User: The target is a heavy metal-responsive transcriptional regulator from an unclassified Synechococcus.

Target sequence: MKIGALAGRSGLPVKTLRYYEDLGLLPAVGRSEGGYRLFGEESLRRLEFIRRLKSLGLTLDDIQECLAVHDAGELPCVDIQRQLQRQIDLVDERLRELRLFRRELQSLLQNWQSDPAPNTAVICPNLNV

Starting antibody Fv, each chain numbered sequentially: VH: DVQLQESGPSLVKPSQTLSLTCSVTGDSVGRGLWSWIRKFPGNRLEYMGYVYYSGSLYYNPSLKSRISITRDTSKNQYYLDLNSVTTEDTATYYCANGARGYWGQGTLVTVSA VL: DIVLTQSPATLSVTPGNSVSLSCRASQSVGKSFHWYQQKSHESPRLLIKFANRLHSGIPSRFSGSGSGTDFTLSINSVETEDFGMYFCQQFFLRQPTFGGGTKLEIK

A model of the two together, with the target as the first chain:
Amino acid sequence: MKIGALAGRSGLPVKTLRYYEDLGLLPAVGRSEGGYRLFGEESLRRLEFIRRLKSLGLTLDDIQECLAVHDAGELPCVDIQRQLQRQIDLVDERLRELRLFRRELQSLLQNWQSDPAPNTAVICPNLNV
Amino acid sequence: DVQLQESGPSLVKPSQTLSLTCSVTGDSVGRGLWSWIRKFPGNRLEYMGYVYYSGSLYYNPSLKSRISITRDTSKNQYYLDLNSVTTEDTATYYCANGARGYWGQGTLVTVSA
Amino acid sequence: DIVLTQSPATLSVTPGNSVSLSCRASQSVGKSFHWYQQKSHESPRLLIKFANRLHSGIPSRFSGSGSGTDFTLSINSVETEDFGMYFCQQFFLRQPTFGGGTKLEIK
């Protein structure tokens, strides 16, 4: 199939597919009589793999490394496991930051005064700003 | 820990079939990708082909219909057959799992009348 | 049918100096690319895997860079044991080929 049909089946823009091809992530399997690149079922399998790993937060560089391991005849499962653990660690850090922010909001409301003393140096005396 | 060893004839006559065996210890030929590679007298390396754990095969287009790679997982061996050899097939033949860095010691095969 | 072109064909160097070896692919191979060393009467030795990963047991003076079509093997402070042949290999889509090699020799 041509790149336009591949874009339709994969749900990705043609520009994105050309970018993946330039990076060596998306193989053409041949050319048409008009010289257009052709793609097949292996191209679709690679795109599905790329989409899945991107949805899990892996970068294209990480995915390129996984595909290189696959091209070498090895299973990329250890490399993917490492990348997934890295994503879990990032998520845990963000959860910690969100918990701290939630406590900050609660602390502000804990002593909130509905009719605070006026302070012309600030807009909101409860926030001191 | 992992060893690959080539075995077979060191001398083959033109038009005959070159047959080599790779014996693997410390790993299974039922996992990964197992290759045949040769080095010509000019220090030129040629990737001949492989058998993948799924049973999928690859053959170098330059060797096309002359090459056959098979395996026997019960013996933990894989094999090279190269048909219709000429003196241009004189080379050192290696079995290898390149992704894991494993190579046999190599066996020199001379094709001569 | 991916052709790997190695340059230079021969490189003469005085031990202690640094060198870079080039390998160019006829089309993008991503990071499906290895560097090998082969000394006289020895089997090939994996140096750099996946373009830039140092293989276990290889000295840190070796490094690899590049992605796609242009790849470089660098040897910082060449030692006498480093002389020999250097080959690049691509394995994109499991259709591997070797480059023609670069001979590293003493000046």

Model: The structures and effects described here are a model's predictions, unverified by experiment.

User: Heavy-chain Arg100 forms a salt bridge with target Glu74, while light-chain Arg94 hydrogen-bonds to target His70 and rests on Asp71. Would you expect heavy-chain R100K/light-chain R94K to help engagement?

Model: Yes, it should help, so this becomes the template, the best design so far. Lys94 keeps the same contacts and Lys100 loses the salt bridge, which leaves the gain unexplained.

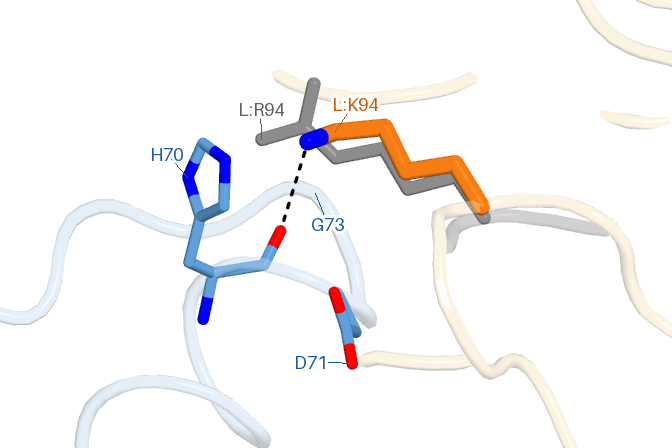
Light-chain R94K beside target His70, Asp71 and Gly73, with the old side chain gray, the new orange and the target blue. These views use one predicted model apiece and draw its polar contacts as dashes; the text goes by what most predictions agree on, which may be fewer bonds.

User: Light-chain Lys31 rests on target Gln64 and pairs with Glu65. Does K31T leave binding intact?

Model: No, it impairs predicted binding. Threonine only grazes them, probably lacking the reach and charge for Glu65.

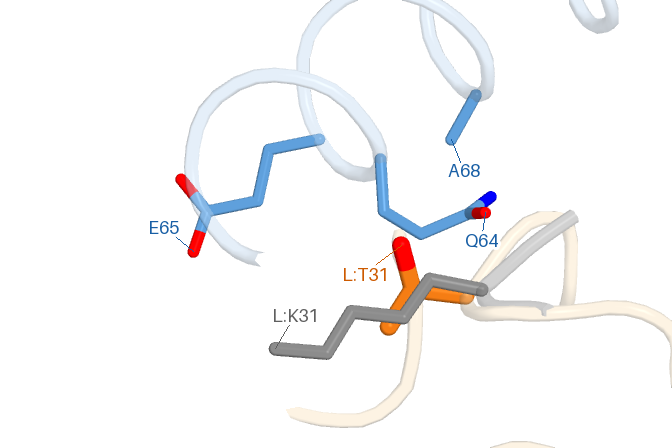
Light-chain K31T near target Gln64, Glu65 and Ala68.

User: Heavy-chain Tyr52 lies against target Gly73. Y52R: keep or toss?

Model: Toss; predicted binding worsens sharply, and the model cannot place the binder reliably. A flat ring may suit the exposed glycine backbone better than a flexible, charged chain.

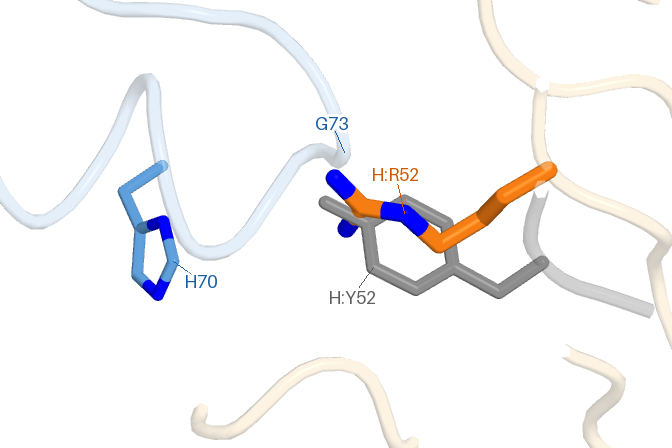
Heavy-chain Y52R near target His70 and Gly73.

User: Light-chain Leu93 contacts target Pro27, Arg46 and Asp71; Lys94 holds target His70 and Asp71. Should I prioritize L93N/K94G?

Model: No particular reason; predicted binding is about unchanged, so the template stays. Asn93 keeps Pro27 and Gly94 makes no lasting contact. The binder shifts, and heavy-chain Tyr52 hydrogen-bonds to the target's His70 backbone, perhaps compensating.

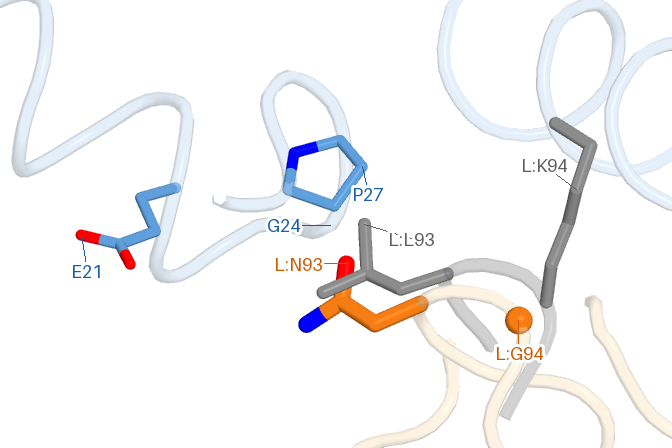
Light-chain L93N/K94G near target Glu21, Gly24 and Pro27, with the old binder overlaid on the new pose.

User: Heavy-chain Lys100 brushes target Glu74, and light-chain Ser28 skims target Asp22 to Gly24. Would heavy-chain K100R/light-chain S28D help engagement?

Model: No, it should hinder it. Arg100 regains its salt bridge, but Asp28 sits near target Asp22, possibly causing repulsion. Neither edit's share is isolated.

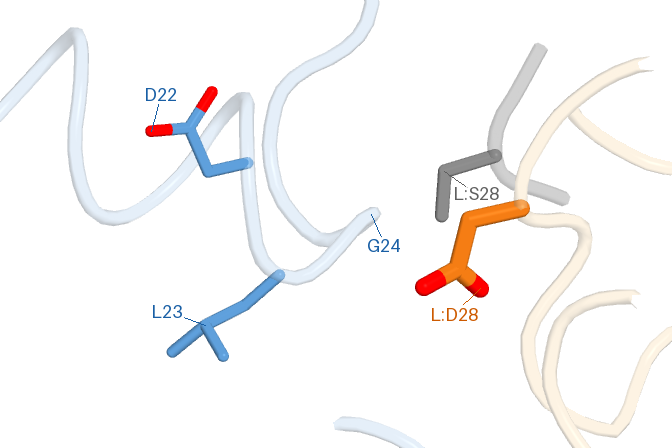
Light-chain S28D near target Asp22, Leu23 and Gly24.

User: Light-chain Phe91 packs against target Asp71 and Ala72. Does F91Y leave binding intact?

Model: No, predicted binding suffers. Tyrosine keeps both contacts, but light-chain Arg53 loses its salt bridge to target Glu65. The added hydroxyl may nudge a snug fit.

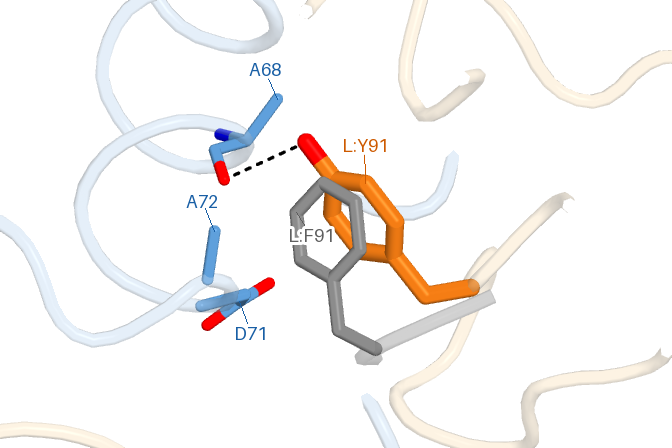
Light-chain F91Y beside target Ala68, Asp71 and Ala72.

User: Light-chain Phe50 covers target Ala68, Val69 and Ala72. F50T: keep or toss?

Model: Either; predicted binding hardly moves, and the template keeps phenylalanine. Threonine retains Ala68 and hydrogen-bonds to target Glu65, plausibly offsetting the lost hydrophobic packing.

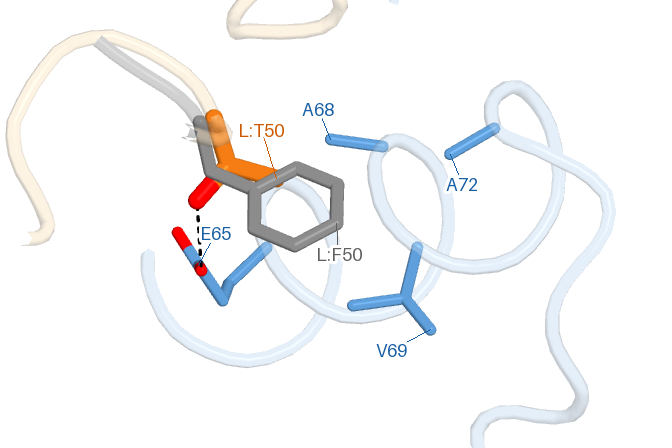
Light-chain F50T beside target Glu65, Ala68, Val69 and Ala72.

User: Light-chain Gly30 skims target Leu23, Gly24 and Gln64, and Phe91 rests on target Asp71 and Ala72. Should I prioritize G30L/F91P?

Model: No; predicted binding falls steeply, with no dependable pose. Leucine could crowd the interface, or proline could distort its loop while removing a ring.

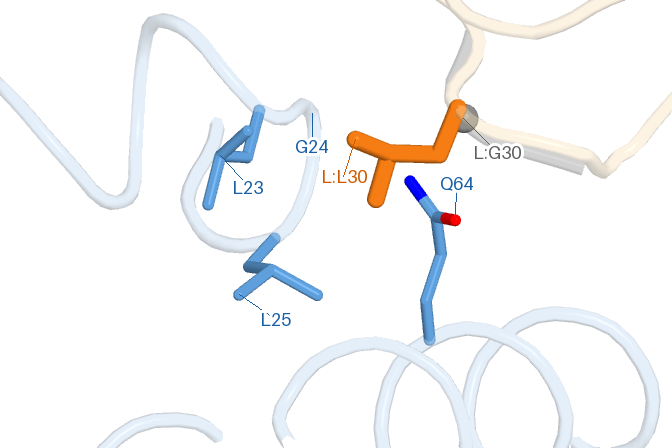
Light-chain G30L overlaid on the template's pose, near target Leu23, Gly24 and Gln64.

User: Light-chain Lys31 meets target Gln64 and Glu65; Leu93 meets target Pro27, Arg46 and Asp71. Would K31Q/L93M help engagement?

Model: No, it should hinder it. Methionine preserves leucine's contacts, while glutamine loses the Glu65 salt bridge, making position 31 the likelier cause.

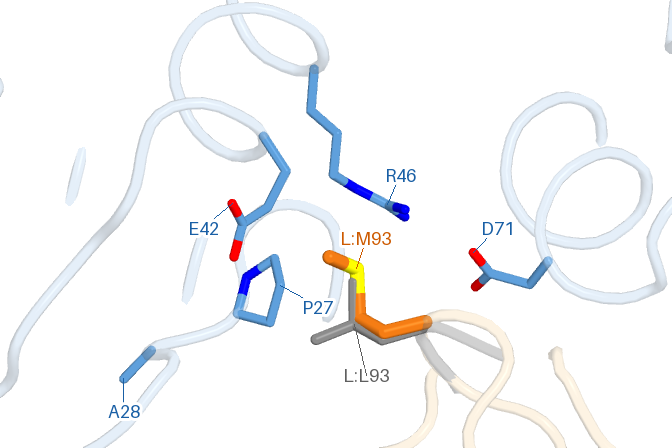
Light-chain L93M beside target Pro27, Arg46 and Asp71.

User: Light-chain Gly30 lies near target Leu23, Gly24 and Gln64, and Lys94 hydrogen-bonds to target His70. Does G30E/K94I leave binding intact?

Model: No, predicted binding is badly impaired and the pose becomes uncertain. Isoleucine cannot make side-chain hydrogen bonds, but round 4 tolerates losing Lys94, so I suspect Glu30 more.

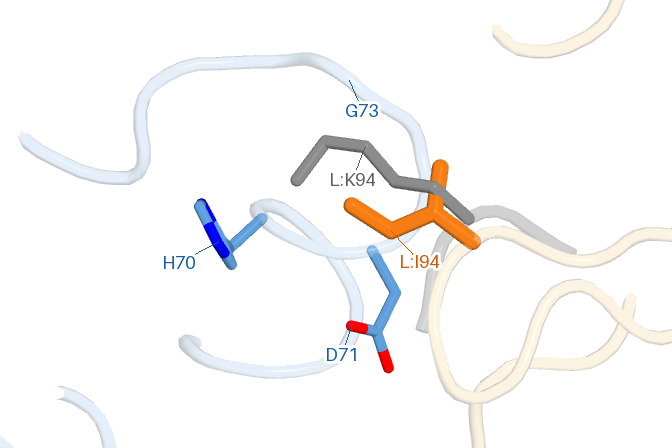
Light-chain K94I overlaid on the template's pose, near target His70, Asp71 and Gly73.

User: Heavy-chain Tyr52 sits on target Gly73. Y52D: keep or toss?

Model: Toss; predicted binding worsens. Aspartate finds no stable partner, and heavy-chain Ala99 slips off target Ala72 and Glu74. With both charges disfavored, the ring probably matters.

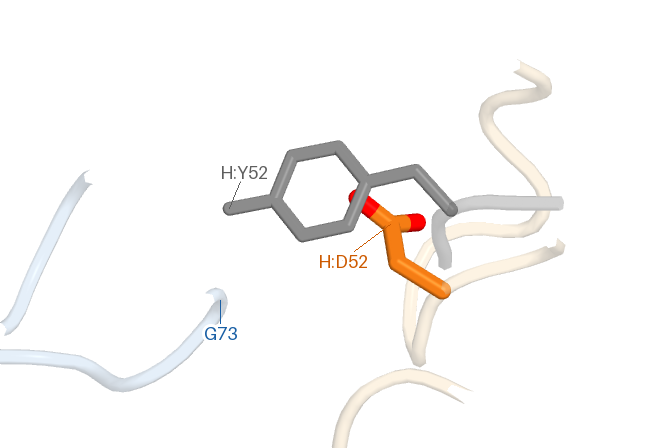
Heavy-chain Y52D near target Gly73.

User: Heavy-chain Tyr52 covers target Gly73, and light-chain Gly30 grazes target Leu23, Gly24 and Gln64. Should I prioritize heavy-chain Y52R/light-chain G30V?

Model: No; predicted binding drops heavily and no convincing pose emerges. Y52R does that alone, so this reveals little about valine.

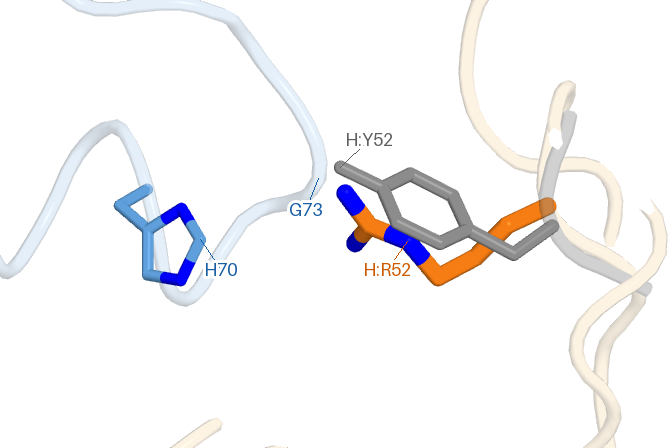
Heavy-chain Y52R overlaid on the template's pose, near target His70 and Gly73.

User: Light-chain Leu93 packs against target Pro27 and Arg46, and its backbone hydrogen-bonds to target Asp71. Would L93N alone help engagement?

Model: Yes, it should help, and it joins the template. Asparagine releases Arg46 but keeps the other contacts, while light-chain Ser28 gains a hydrogen bond to the target's Asp22 backbone. A neutral polar residue may suit these charged surroundings. Comparison with round 4 suggests Lys94 does contribute.

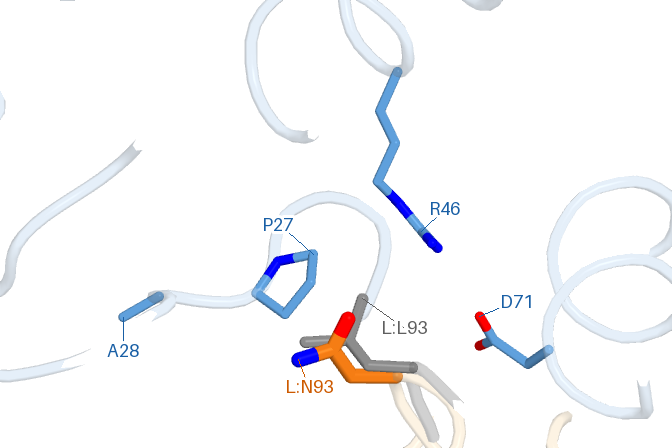
Light-chain L93N near target Pro27, Arg46 and Asp71.

User: Light-chain Ser28 now hydrogen-bonds to the backbone of target Asp22 and Gly24, and Phe92 rests on target Gly24 and Pro27. Does S28R/F92L leave binding intact?

Model: Yes, and predicted binding improves, so both enter the template. Arg28 merely brushes target Leu23, and Leu92 keeps Gly24. Heavy-chain Tyr52 gains hydrogen bonds to target His70, and heavy-chain Leu33 moves onto target Ala72. This reseating may explain the gain, though neither edit can be credited alone.

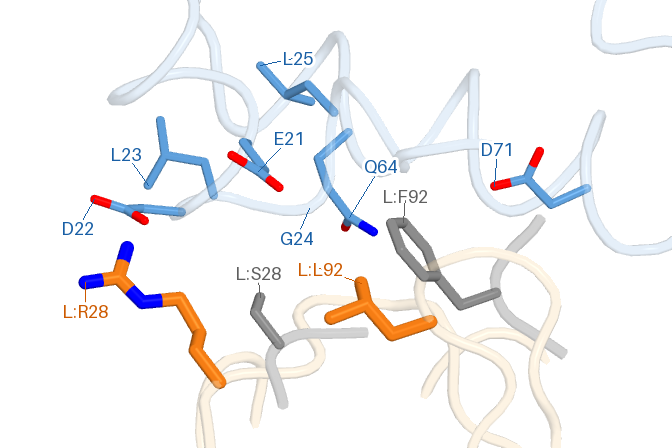
Light-chain S28R/F92L near target Asp22, Leu23 and Gly24.

User: Light-chain Lys31 now lies against target Glu65, its backbone hydrogen-bonded to target Gln64. K31L: keep or toss?

Model: Toss; predicted binding worsens. Leucine touches both, but heavy-chain Tyr52 loses its bonds to target His70. As with threonine and glutamine, removing the positive charge near Glu65 probably costs something.

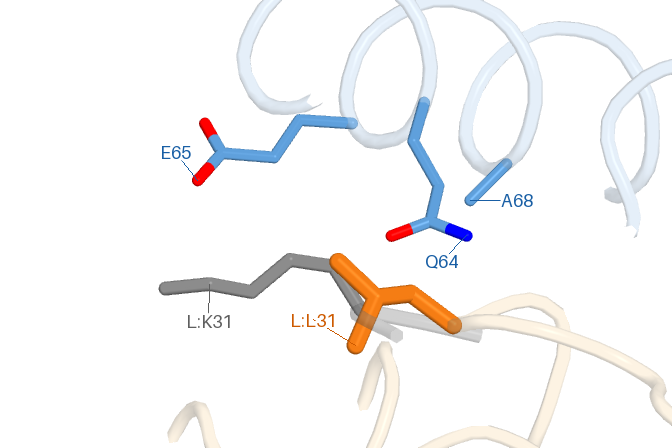
Light-chain K31L beside target Gln64, Glu65 and Ala68.

User: Heavy-chain Asn97 grazes target Glu74, and light-chain Asn93 rests on target Pro27. Should I prioritize heavy-chain N97R/light-chain N93D?

Model: No; predicted binding falls. Arg97 gains a salt bridge to Glu74, but Asp93 sits close to target Glu42 and Asp71, and heavy-chain Tyr52 releases target His70. Repulsion may outweigh the new bridge, though the edits are not separated.

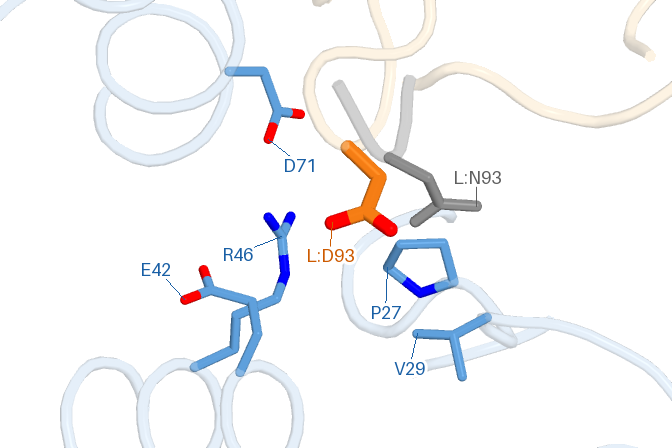
Light-chain N93D near target Pro27, Glu42 and Asp71, with the old binder overlaid on the new pose.

User: Light-chain Gly30 has only slight contact with target Gln64. Would G30D help engagement?

Model: No, it should hinder it greatly. Aspartate presses against Gln64, and heavy-chain Tyr52 again loses its bonds to target His70. Every variant replacing Gly30 fares far worse, suggesting a need for glycine's small size or flexibility, though only this one isolates the position.

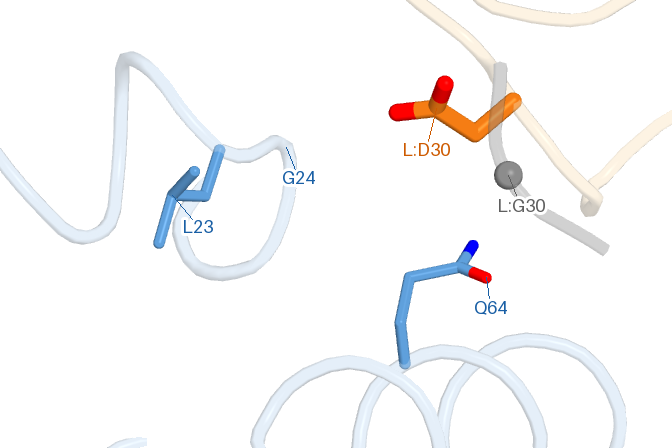
Light-chain G30D near target Leu23, Gly24 and Gln64.

User: Which design is best overall, and what does this target want?

Model: The round 14 template, carrying heavy-chain R100K and light-chain S28R/F92L/L93N/R94K. It is predicted to bind far better than the start, with moderate confidence in its interface.

Its sequence: VH: DVQLQESGPSLVKPSQTLSLTCSVTGDSVGRGLWSWIRKFPGNRLEYMGYVYYSGSLYYNPSLKSRISITRDTSKNQYYLDLNSVTTEDTATYYCANGAKGYWGQGTLVTVSA VL: DIVLTQSPATLSVTPGNSVSLSCRASQRVGKSFHWYQQKSHESPRLLIKFANRLHSGIPSRFSGSGSGTDFTLSINSVETEDFGMYFCQQFLNKQPTFGGGTKLEIK

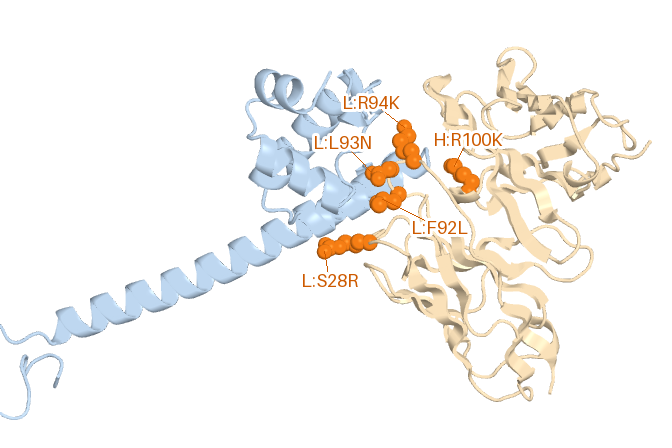
The final complex, with the target pale blue, the binder pale orange and side chains differing from the start as orange spheres.

The predictions favor positive charges facing the target's acidic residues. In this design, light-chain Lys31 lies against Glu65, light-chain Arg53 pairs with Glu65 and Asp79, light-chain Lys94 with Glu42, and heavy-chain Lys100 with Glu74. An extra salt bridge does not guarantee a gain, however.

They also favor two rings: heavy-chain Tyr52 at target His70 and Gly73, and light-chain Phe91 over target Ala68, Asp71 and Ala72. Elsewhere in the light chain, they prefer glycine at 30 and neutral asparagine at 93, tolerate threonine at 50, and support Arg28 and Leu92 as a pair.

They argue against a charge at heavy-chain 52 and, in the light chain, against a side chain at 30, an uncharged residue at 31 or an added hydroxyl at 91. Aspartate at light-chain 28 or 93, near the target's own acids, also looks unfavorable, though that evidence comes only from paired edits.